The target was a bacterial guanylate kinase: MTIVLVGASGSGKSTIEDYFVSNLGYAKIVSYTTRQPRAGEINGKDYWFVSNQEFGELISKGELAEYEEYSQGRFYGTSKSEYTSGNKIVVLTPNGFRQLKRNLKLSQDILTVYVDASLGNRMVRYIKRCGVDKFTYDDKNEICSRVERDFGMFLGIKDEVDFVVDSNESVLNAVNSIIGEVRKREIIKEDLSWS

The starting antibody Fv, numbered sequentially along its heavy (H:) and light (L:) chains, was: VH: EVQLQQSGVELVRAGSSVKMSCKASGYDFSSSNMNWVKQRPGQGLEWIGYNSIEFGSIAYNEKFKGKTTLTVDKSSSTAYMQLRSLTSEDSAVYFCARFPNDQDEIERTYWGQGTTLTVSS VL: DIQMTQIPSSLSASLGDRVSISCRASQDIEDELNWYQQKPDGTIKLLIYFADKLASGVPSRFSGSGSGTDYSLTISNLEQEDIATYFCQQDEIFPLTFGGGTKLEIK

Folding the sequences together gives this model.
């Protein structure tokens, strides 16, 4: 079962990913990038570090499930071949997830999950980080900009994924819910193979 | 020697359109990109957008969508920016520039001299 | 959009002084930060890229530092030719955004 996680910053999606990799034998899908490695990064573990020319060849051959240019010539993307088998997990942006849906036939072997954290709690956290007594107009503009960006990025996402988990109470509860959904789908897959 | 040569001063009436040019020389234009930046008198810099000439794609700052059109002519190594429905708010110096990127180790950063646009009523 | 807050907006200092200019991003930009110098005649050049890397041909009295959301440009041993306006720019994610600028004057 391949698990695709989508969620806003602070939703716990990376902690969920780490739990599956560390405790449940899942392999993390490694992205391609055109940026240079930073200190301590390992090719094939942190990213597949490639040139712009090599990335362009991946695009022209149709080998990428999703990709995005984050800044000038700085691309990120995942290969279609990474989604074909095994217990794998990946975190994607909303745009990357939507490309994945267009570029791959999603099967019972792929579970797409939205990791949900409430807007109100996220706004309260931002205000507390600023310091309630030190809150400025610049802080307001920043928080409003973040709220609008998050809203637009994730608009409609709950209707587009296979499964929604609540991460407000605990990441472990979210993990257990995902495990339950994976197991449920594996049982359904076994039943279909008998027919 | 690398140069970005921009078109000259533009004096135009409100409501009209203008098309500025940026001619590149001294490097492989087709394997590169071109950014456009606005600077009002005495003000900061505003990124308008960029053309990824290598990949054939364009990114706009949302603020300038509908106001601007970015194009290139690979045969003449020239980038163009068209501004439409001009108002006094469009009076500024406009730069073309090649910005740093992770792939090129930065040695290939260049700015044009700027084109001054004055919009009269 | 990532907001870049640059402080101070103007600065007056003497030849030989050491000055610092602050740039704060509204979110972590992972060292994807550039510093530009605009001379009084309007010409612009790169000083620092990737937060702390000196561009070719730029004097070593310029240095960049910082990480995450907080970055700075330091000019040691200030010279007359350093009269300019200085801008930071994030290159982490589109739209690319600039700080408001710091106008440096020599007494």
């Amino acid at each position: 079962m391949t698990i695709v996680l989508v969620g806003a910053s602070g939703s716990g999606k990376s902690t969920i990913e780490d739990y599956f990799v560390s405790n449940l034998g899942y392999a993390k899908i490694v992205s391609y990038t055109t940026r240079q490695p930073r200190a301590g990064e390992i090719n094939g573990k942190d990213y597949w570090f490639v040139s712009n020319q090599e990335f362009g060849e991946l695009i022209s051959k149709g080998e990428l499930a999703e990709y995005e240019e984050y800044s000038q010539g700085r691309f990120y993307g995942t290969s279609k071949s990474e989604y074909t088998s095994g217990n794998k997990i990946v975190v994607l942006t909303p745009n990357g997830f939507r490309q994945l849906k267009r570029n791959l036939k999603l099967s019972q072997d792929i579970l797409t999950v939205y990791v949900d954290a409430s807007l109100g709690n996220r706004m309260v956290r931002y205000i507390k980080r600023c310091g309630v007594d030190k809150f400025t107009y610049d802080d307001k503009n920043e928080i409003c900009s973040r709220v609008e960006r998050d809203f637009g990025m994730f608009l409609g996402i709950k209707d587009e994924v296979d499964f929604v988990v609540d991460s407000n109470e605990s990441v472990l509860n979210a993990v257990n819910s995902i495990i339950g959904e994976v197991r449920k789908r594996e049982i359904i897959k076994e039943d279909l193979s008998w027919s | 020697e690398v140069q970005l040569q921009q078109s000259g001063v533009e004096l135009v009436r409100a409501g009209s359109s203008v098309k500025m040019s940026c001619k590149a020389s001294g490097y492989d234009f087709s394997s590169s990109n071109m950014n456009w930046v606005k600077q009002r008198p005495g003000q900061g810099l505003e990124w308008i957008g960029y053309n990824s000439i290598e990949f054939g794609s364009i990114a706009y700052n949302e603020k300038f969508k509908g106001k601007t059109t970015l194009t290139v002519d690979k045969s003449s190594s020239t980038a163009y920016m068209q501004l439409r429905s001009l108002t006094s708010e469009d009076s500024a110096v406009y730069f073309c520039a090649r910005f740093p990127n992770d792939q090129d180790e930065i040695e290939r950063t260049y700015w044009g001299q700027g084109t001054t646009l004055t919009v009269s009523s | 959009d990532i907001q870049m807050t640059q402080i101070p907006s103007s600065l007056s200092a003497s030849l030989g002084d050491r000055v610092s200019i602050s740039c704060r991003a509204s979110q972590d930009i992972e060292d994807e930060l550039n510093w530009y110098q605009q001379k009084p005649d309007g010409t612009i050049k790169l000083l620092i890229y990737f937060a702390d890397k000196l561009a070719s041909g730029v004097p070593s009295r310029f240095s960049g530092s910082g990480s995450g959301t907080d970055y700075s440009l330091t000019i040691s041993n200030l010279e007359q030719e350093d009269i300019a306006t200085y801008f930071c720019q994030q290159d982490e994610i589109f739209p690319l955004t600039f700080g408001g600028g710091t106008k440096l004057e020599i007494k």

All structures were computed, so every effect on binding is a prediction rather than a measurement.

## Design 1

Adding H:Asn101Leu, H:Gln103Leu and L:Phe94Leu was predicted to make binding far weaker. Originally, H:Asn101 lay against target Gln72, H:Gln103 hydrogen-bonded to the backbone of target Asn52, and L:Phe94 covered target Glu69 through Gln72. The variant could not be placed reliably, leaving no new contacts to explain the loss.

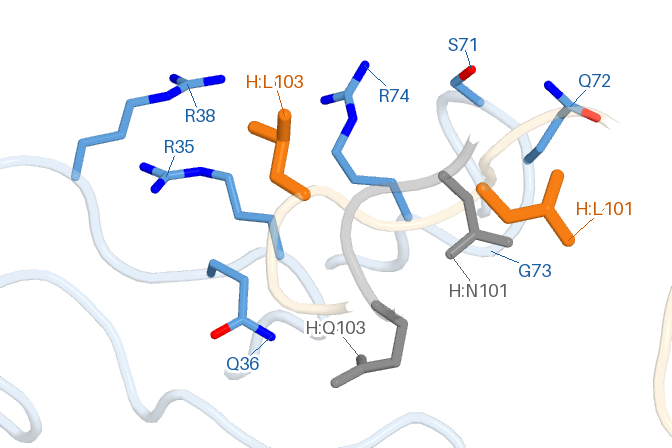
H:Gln103Leu and H:Asn101Leu are overlaid on the earlier pose, with old side chains gray, new ones orange and target residues, including Gln72 and Arg74, blue. The close-ups each come from a single predicted structure, whose polar contacts are dashed; some don't hold up in repeat predictions, and the text doesn't count them.

## Design 2

According to the prediction, H:Tyr50Ser, L:Ile93Leu and L:Leu96Trp made the binder much worse at holding the target. H:Tyr50 had hydrogen-bonded to target Glu69 and, with L:Leu96, flanked target Gln72, while L:Ile93 touched target Tyr70. No dependable pose emerged, but shrinking one neighbour of that glutamine and enlarging another may have spoiled its fit.

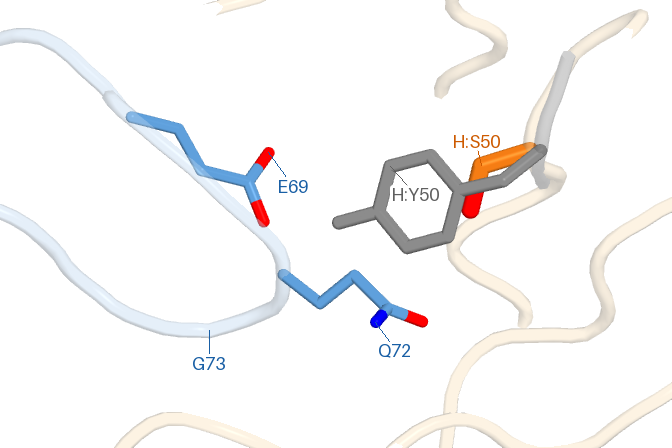
H:Tyr50Ser is overlaid on the earlier pose beside target Glu69, Gln72 and Gly73.

## Design 3

H:Asn101Ser left the predicted hold tighter, and this design became the running best. Serine only grazed target Gln72, where asparagine had rested against it. Elsewhere, L:Ser26 gained a hydrogen bond to target Glu142, and H:Asp102 lost its salt bridge to target Arg74. These contacts offered no clear explanation, though a smaller residue may have let the loop settle more easily.

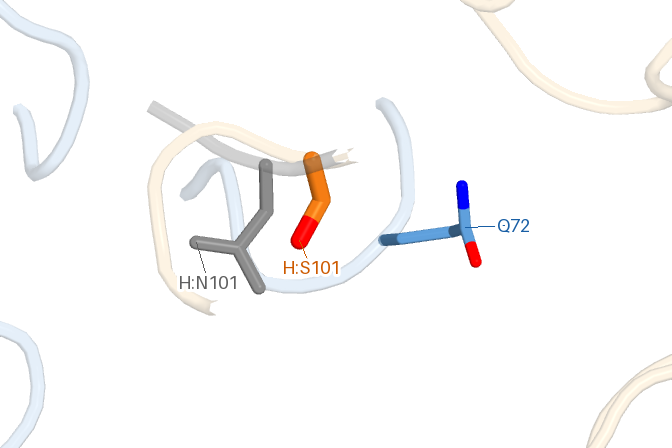
H:Asn101Ser is shown beside target Gln72.

## Design 4

The binder with H:Ser52Asn, H:Ser101Glu and L:Lys53Asn was expected to bind less avidly than the running best. H:Asn52 added a hydrogen bond to target Glu69, while position L:53 made no lasting contact in either form. H:Glu101 pressed against target Gln72, and accommodating its bulk and charge may have cost more than the new bond returned.

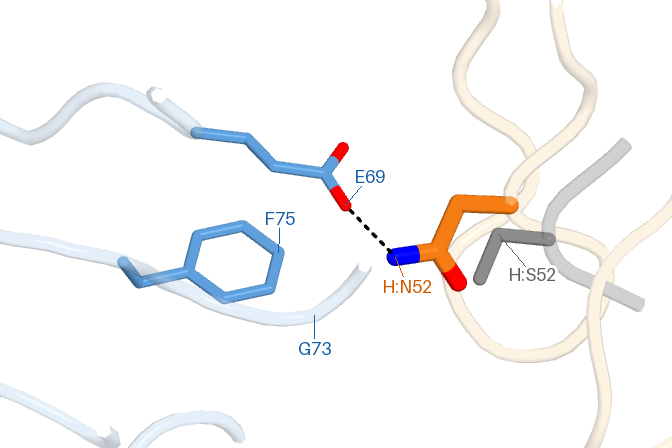
H:Ser52Asn is shown with target Glu69, Gly73 and Phe75.

## Design 5

The L:Glu92Tyr variant's affinity was estimated to be close to that of the running best. Tyrosine gave up the salt bridge to target Arg74 but kept the main-chain hydrogen bond to it. That charge pair therefore seemed dispensable, as can happen when water solvates both partners well.

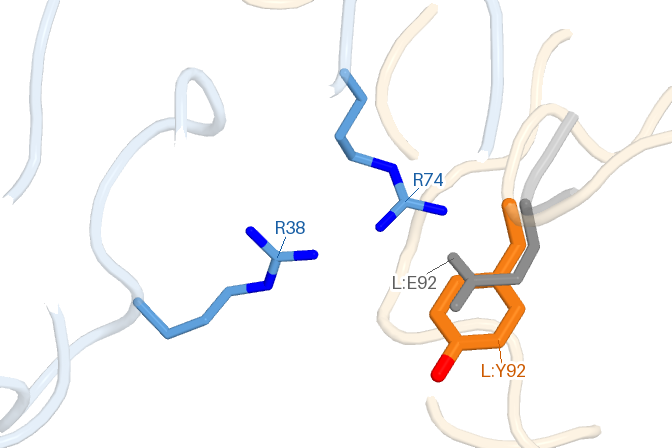
L:Glu92Tyr is shown near target Arg38 and Arg74.

## Design 6

Adding H:Ser52Asn, H:Phe55Val and H:Pro100Ile made little difference to predicted binding. H:Asn52 again bonded to target Glu69, and H:Val55 still met target Asn52 and Phe75. H:Ile100 kept proline's hydrogen bond to target Gln72, which came from the binder's backbone. Losses elsewhere, including the bond from L:Ser26 to target Glu142, may have offset the gains.

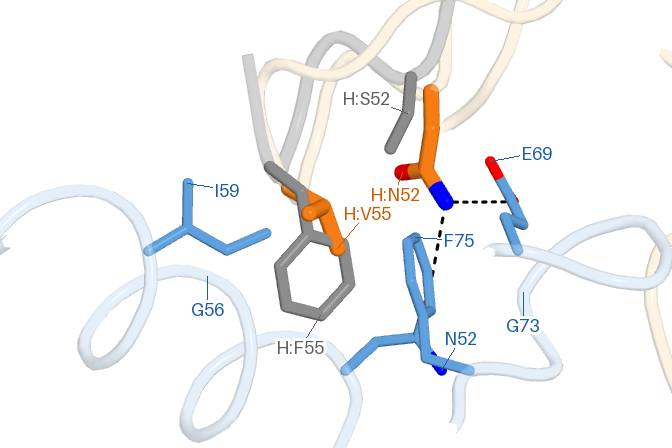
H:Phe55Val and H:Ser52Asn are shown near target Asn52, Glu69 and Phe75, with the old binder overlaid on the new pose.

## Design 7

In the prediction, L:Glu30Arg made the binder worse at holding the target. Glutamate had formed a salt bridge with target Arg38, whereas arginine brought positive charge close to target Arg35 and Arg38. Repulsion in this basic patch probably outweighed a new hydrogen bond to target Tyr76.

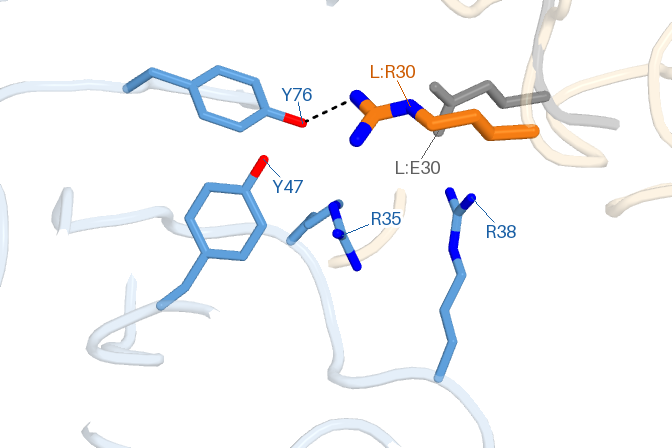
L:Glu30Arg is shown among target Arg35, Arg38, Tyr47 and Tyr76.

## Design 8

H:Ser52Asn, H:Phe99Leu and H:Asp102Glu tightened the modelled hold, and all three were carried forward. H:Asn52 bonded to target Glu69, while H:Leu99 gave up most of phenylalanine's contact with target Gln72. H:Asp102 had only brushed the target, but glutamate, one carbon longer, reached the backbone of target Gln36 and formed a salt bridge with target Arg38. That reach plausibly helped, although it was not tested alone.

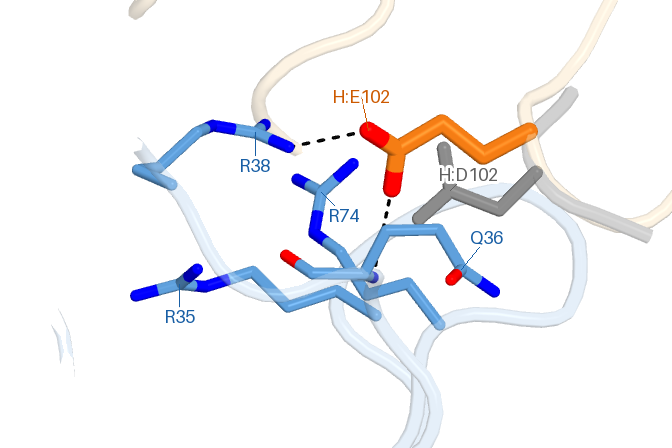
H:Asp102Glu is shown with target Arg35, Gln36, Arg38 and Arg74.

## Design 9

With H:Phe55Val, H:Asp104Asn and L:Asp91Asn, the binder was expected to bind about as avidly as the running best. H:Phe55 had spanned target Asn52, Gly56, Ile59 and Phe75, of which valine retained only the last. L:Asn91 preserved hydrogen bonds to target Ser71 and Gln72, suggesting that these needed no charge. Position H:104 had no steady contact before or after.

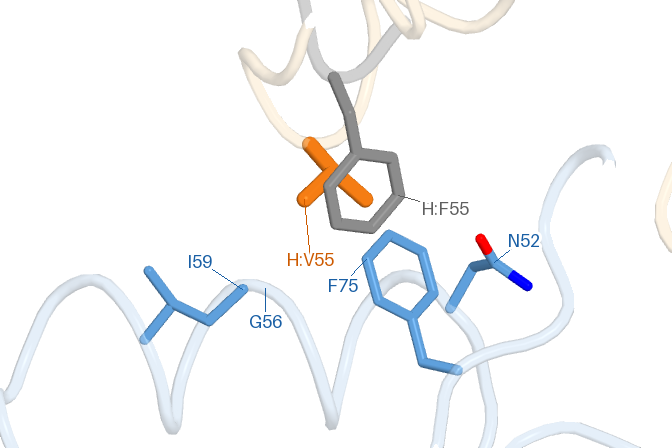
H:Phe55Val is shown with target Asn52, Gly56, Ile59 and Phe75.

## Design 10

The H:Gln103Asn variant's estimated affinity was similar to that of the running best. The shorter amide kept a hydrogen bond to the backbone of target Thr34 and added others to target Gly73 and Gln36. Meanwhile, L:Glu32 lost its salt bridge to target Arg74, so the local gains may have been cancelled elsewhere.

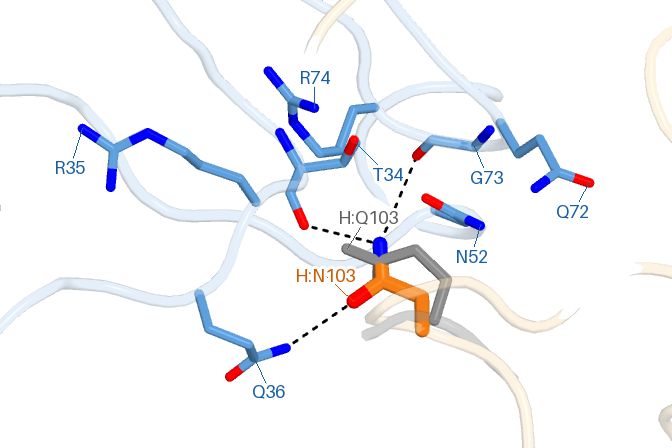
H:Gln103Asn is shown near target Thr34, Gln36 and Gly73.

## Design 11

Adding H:Leu99Phe, H:Ser101Asn and H:Glu102Asp was predicted to weaken binding. All three restored starting residues. H:Phe99 regained contact with target Gln72 as H:Asn101 largely lost it, and H:Asp102 paired with target Arg74 in place of Gln36 and Arg38. Since H:Asn52 remained, the result suggested that it could not account for the earlier gains by itself.

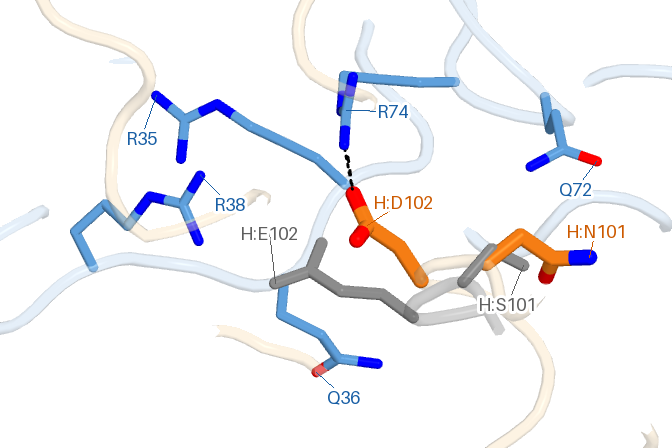
H:Glu102Asp and H:Ser101Asn are shown near target Gln36, Arg38, Gln72 and Arg74.

## Design 12

According to the prediction, H:Tyr50Gln, L:Glu92Trp and L:Phe94Gln made the binder far worse at holding the target. No trustworthy complex was found. The salt bridge from L:Glu92 had already appeared dispensable, so suspicion fell on tryptophan's bulk or on removing two aromatic rings that had lain against target Glu69 and Gln72.

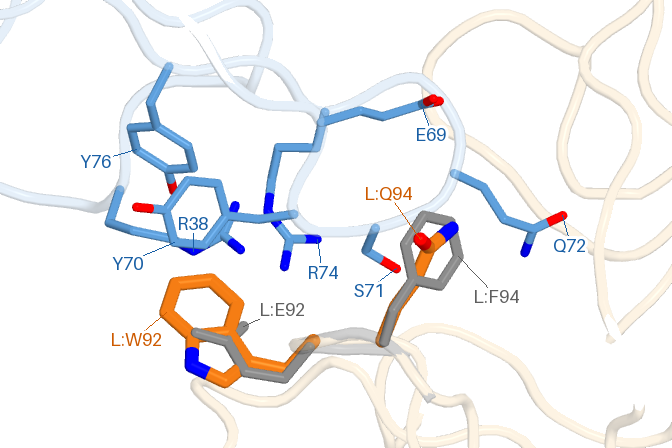
L:Phe94Gln and L:Glu92Trp are overlaid on the earlier pose near target Glu69 through Gln72 and Arg74.

## Design 13

L:Phe94Thr left the predicted hold much as it was. Threonine lost the ring's broad contact with target Glu69 through Gln72 but kept the backbone-to-backbone hydrogen bond with target Tyr70. H:Asn33 and H:Tyr50 made new contacts with target Gln72, perhaps compensating. The ring was apparently replaceable when its neighbours were intact.

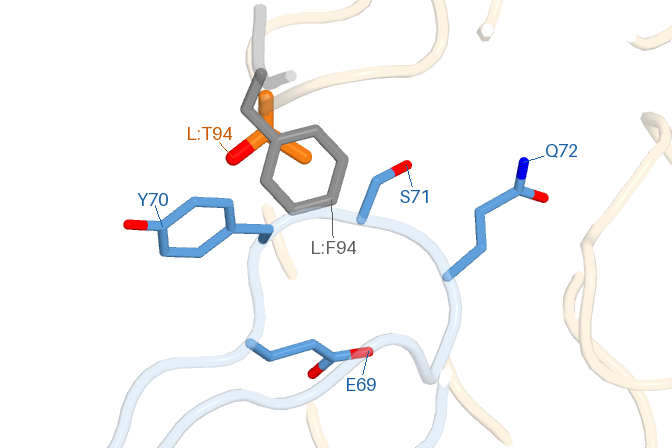
L:Phe94Thr is shown along target Glu69, Tyr70, Ser71 and Gln72.

## Design 14

The binder with H:Phe55Val, H:Ser57Thr and H:Glu107Gly was expected to bind more avidly, and it became the running best. H:Ser57 had scarcely reached target Glu69, whereas threonine, which carries a methyl beside its hydroxyl, hydrogen-bonded to it and leaned on target Phe75. H:Val55 still touched target Asn52 and Phe75, and H:Glu102 left target Gln36 and paired with target Arg74. Threonine offered the most direct explanation, but H:Gly107, though without steady contact, could have altered its loop.

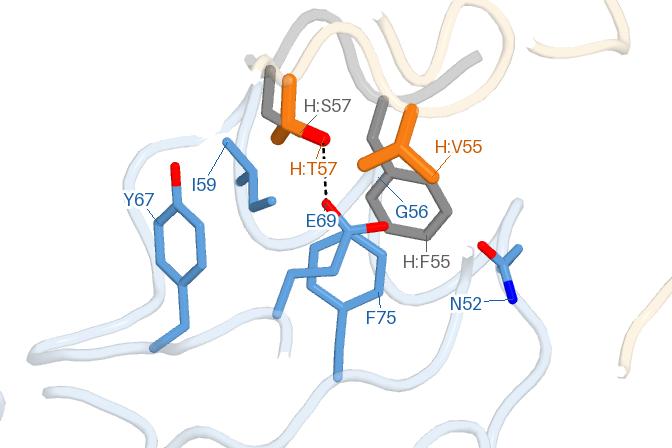
H:Phe55Val and H:Ser57Thr are shown near target Asn52, Glu69 and Phe75, with the old binder overlaid on the new pose.

## Design 15

With H:Ser101Asp, L:Glu92Gln and L:Phe94Trp, affinity was estimated to be lower than that of the running best. L:Trp94 kept phenylalanine's contacts and added a hydrogen bond to the backbone of target Glu69, while L:Gln92 lost the salt bridge to target Arg74. H:Asp101 stayed against target Gln72, where a carboxylate may have paid a penalty for shedding water.

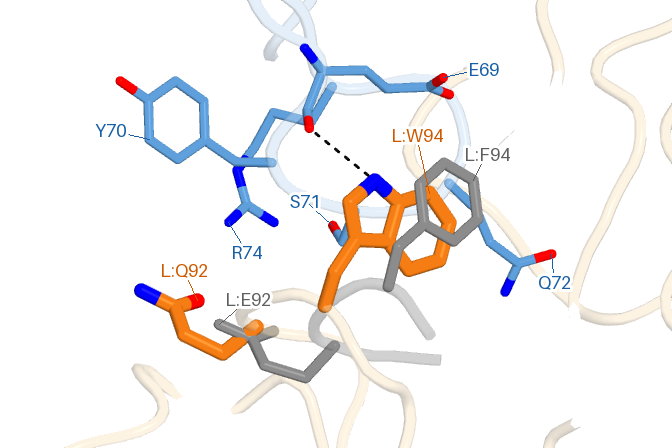
L:Phe94Trp and L:Glu92Gln are shown with target Glu69 through Gln72 and Arg74.

## Design 16

Adding H:Gln103Ser, L:Glu30Tyr and L:Phe94Thr made computed binding weaker. Position H:103 touched the target only lightly before and after, and L:Tyr30 lost glutamate's faint contact with target Arg38. L:Thr94 kept its backbone bond to target Tyr70 but covered less of that strand. Threonine alone had been tolerated in an earlier background, so several small losses may have added up.

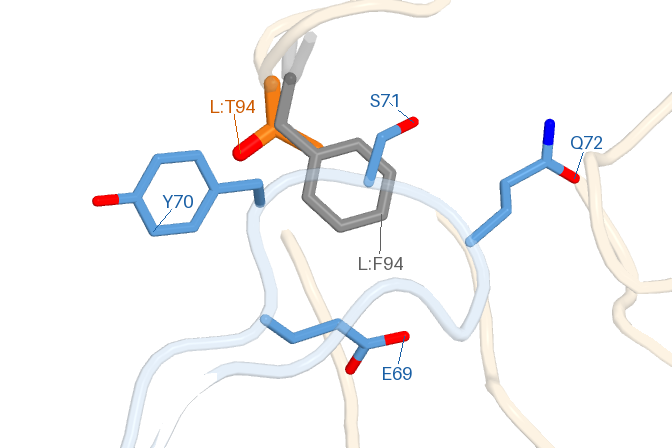
L:Phe94Thr is shown beside target Glu69 through Gln72.

## Design 17

In the prediction, H:Ser101Tyr, L:Phe94Asp and L:Leu96Tyr made the binder much worse at holding the target. All three positions had bordered target Gln72. Two tyrosines may have crowded it while aspartate repelled target Glu69, but the pose was too uncertain to confirm either idea.

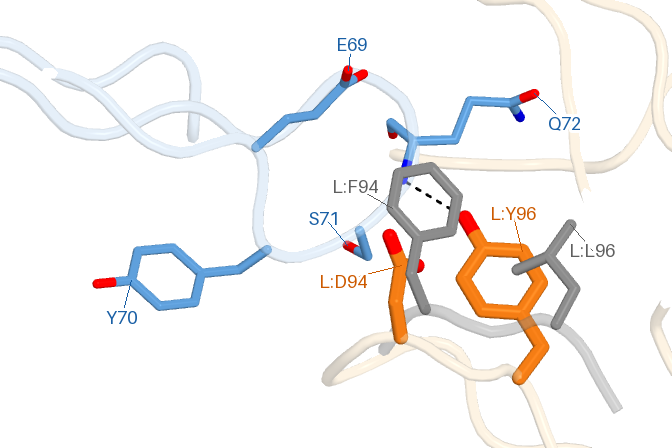
L:Phe94Asp and L:Leu96Tyr are overlaid on the earlier pose along target Glu69 through Gln72.

## What the predictions favoured

Design 14 was the best overall, with far better predicted binding than the start and a moderately confident interface. It carried H:Ser52Asn, H:Phe55Val, H:Ser57Thr, H:Phe99Leu, H:Asn101Ser, H:Asp102Glu and H:Glu107Gly.

Its sequence was: VH: EVQLQQSGVELVRAGSSVKMSCKASGYDFSSSNMNWVKQRPGQGLEWIGYNNIEVGTIAYNEKFKGKTTLTVDKSSSTAYMQLRSLTSEDSAVYFCARLPSEQDEIGRTYWGQGTTLTVSS VL: DIQMTQIPSSLSASLGDRVSISCRASQDIEDELNWYQQKPDGTIKLLIYFADKLASGVPSRFSGSGSGTDYSLTISNLEQEDIATYFCQQDEIFPLTFGGGTKLEIK

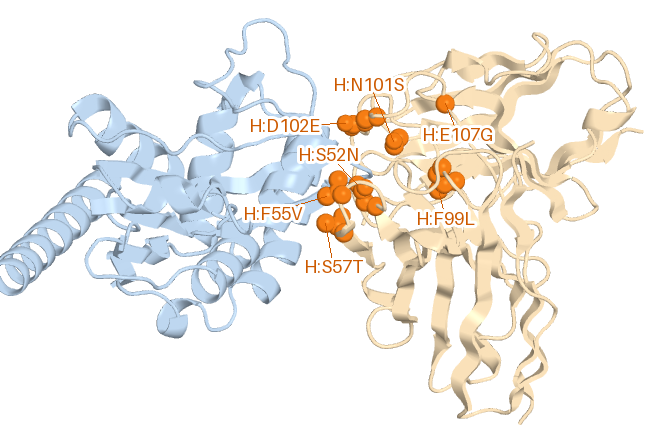
The final complex is shown with the target pale blue, the binder pale orange and side chains that differ from the start as orange spheres.

The predictions favoured a close fit around target Gln72, with hydrogen bonds from H:Asn35, L:Asp91 and the H:Pro100 backbone, and packing from H:Tyr50, L:Phe94 and L:Leu96. A small, neutral residue suited H:101, where serine was the only change shown to help on its own. Target Glu69 was served by neutral hydrogen-bond donors at H:50, H:52 and H:57, and target Phe75 by modest nonpolar surfaces at H:55 and H:57. Acidic residues suited the target's arginine patch, with glutamate favoured at H:102. Positions L:92 and L:94 bonded through their backbones and each tolerated a different side chain.

The clearest thing to avoid was positive charge at L:30. The predictions also disfavoured larger or charged residues at H:101, removal of the H:Tyr50 ring and bulky aromatics at L:96, although those warnings came mostly from designs with several changes at once.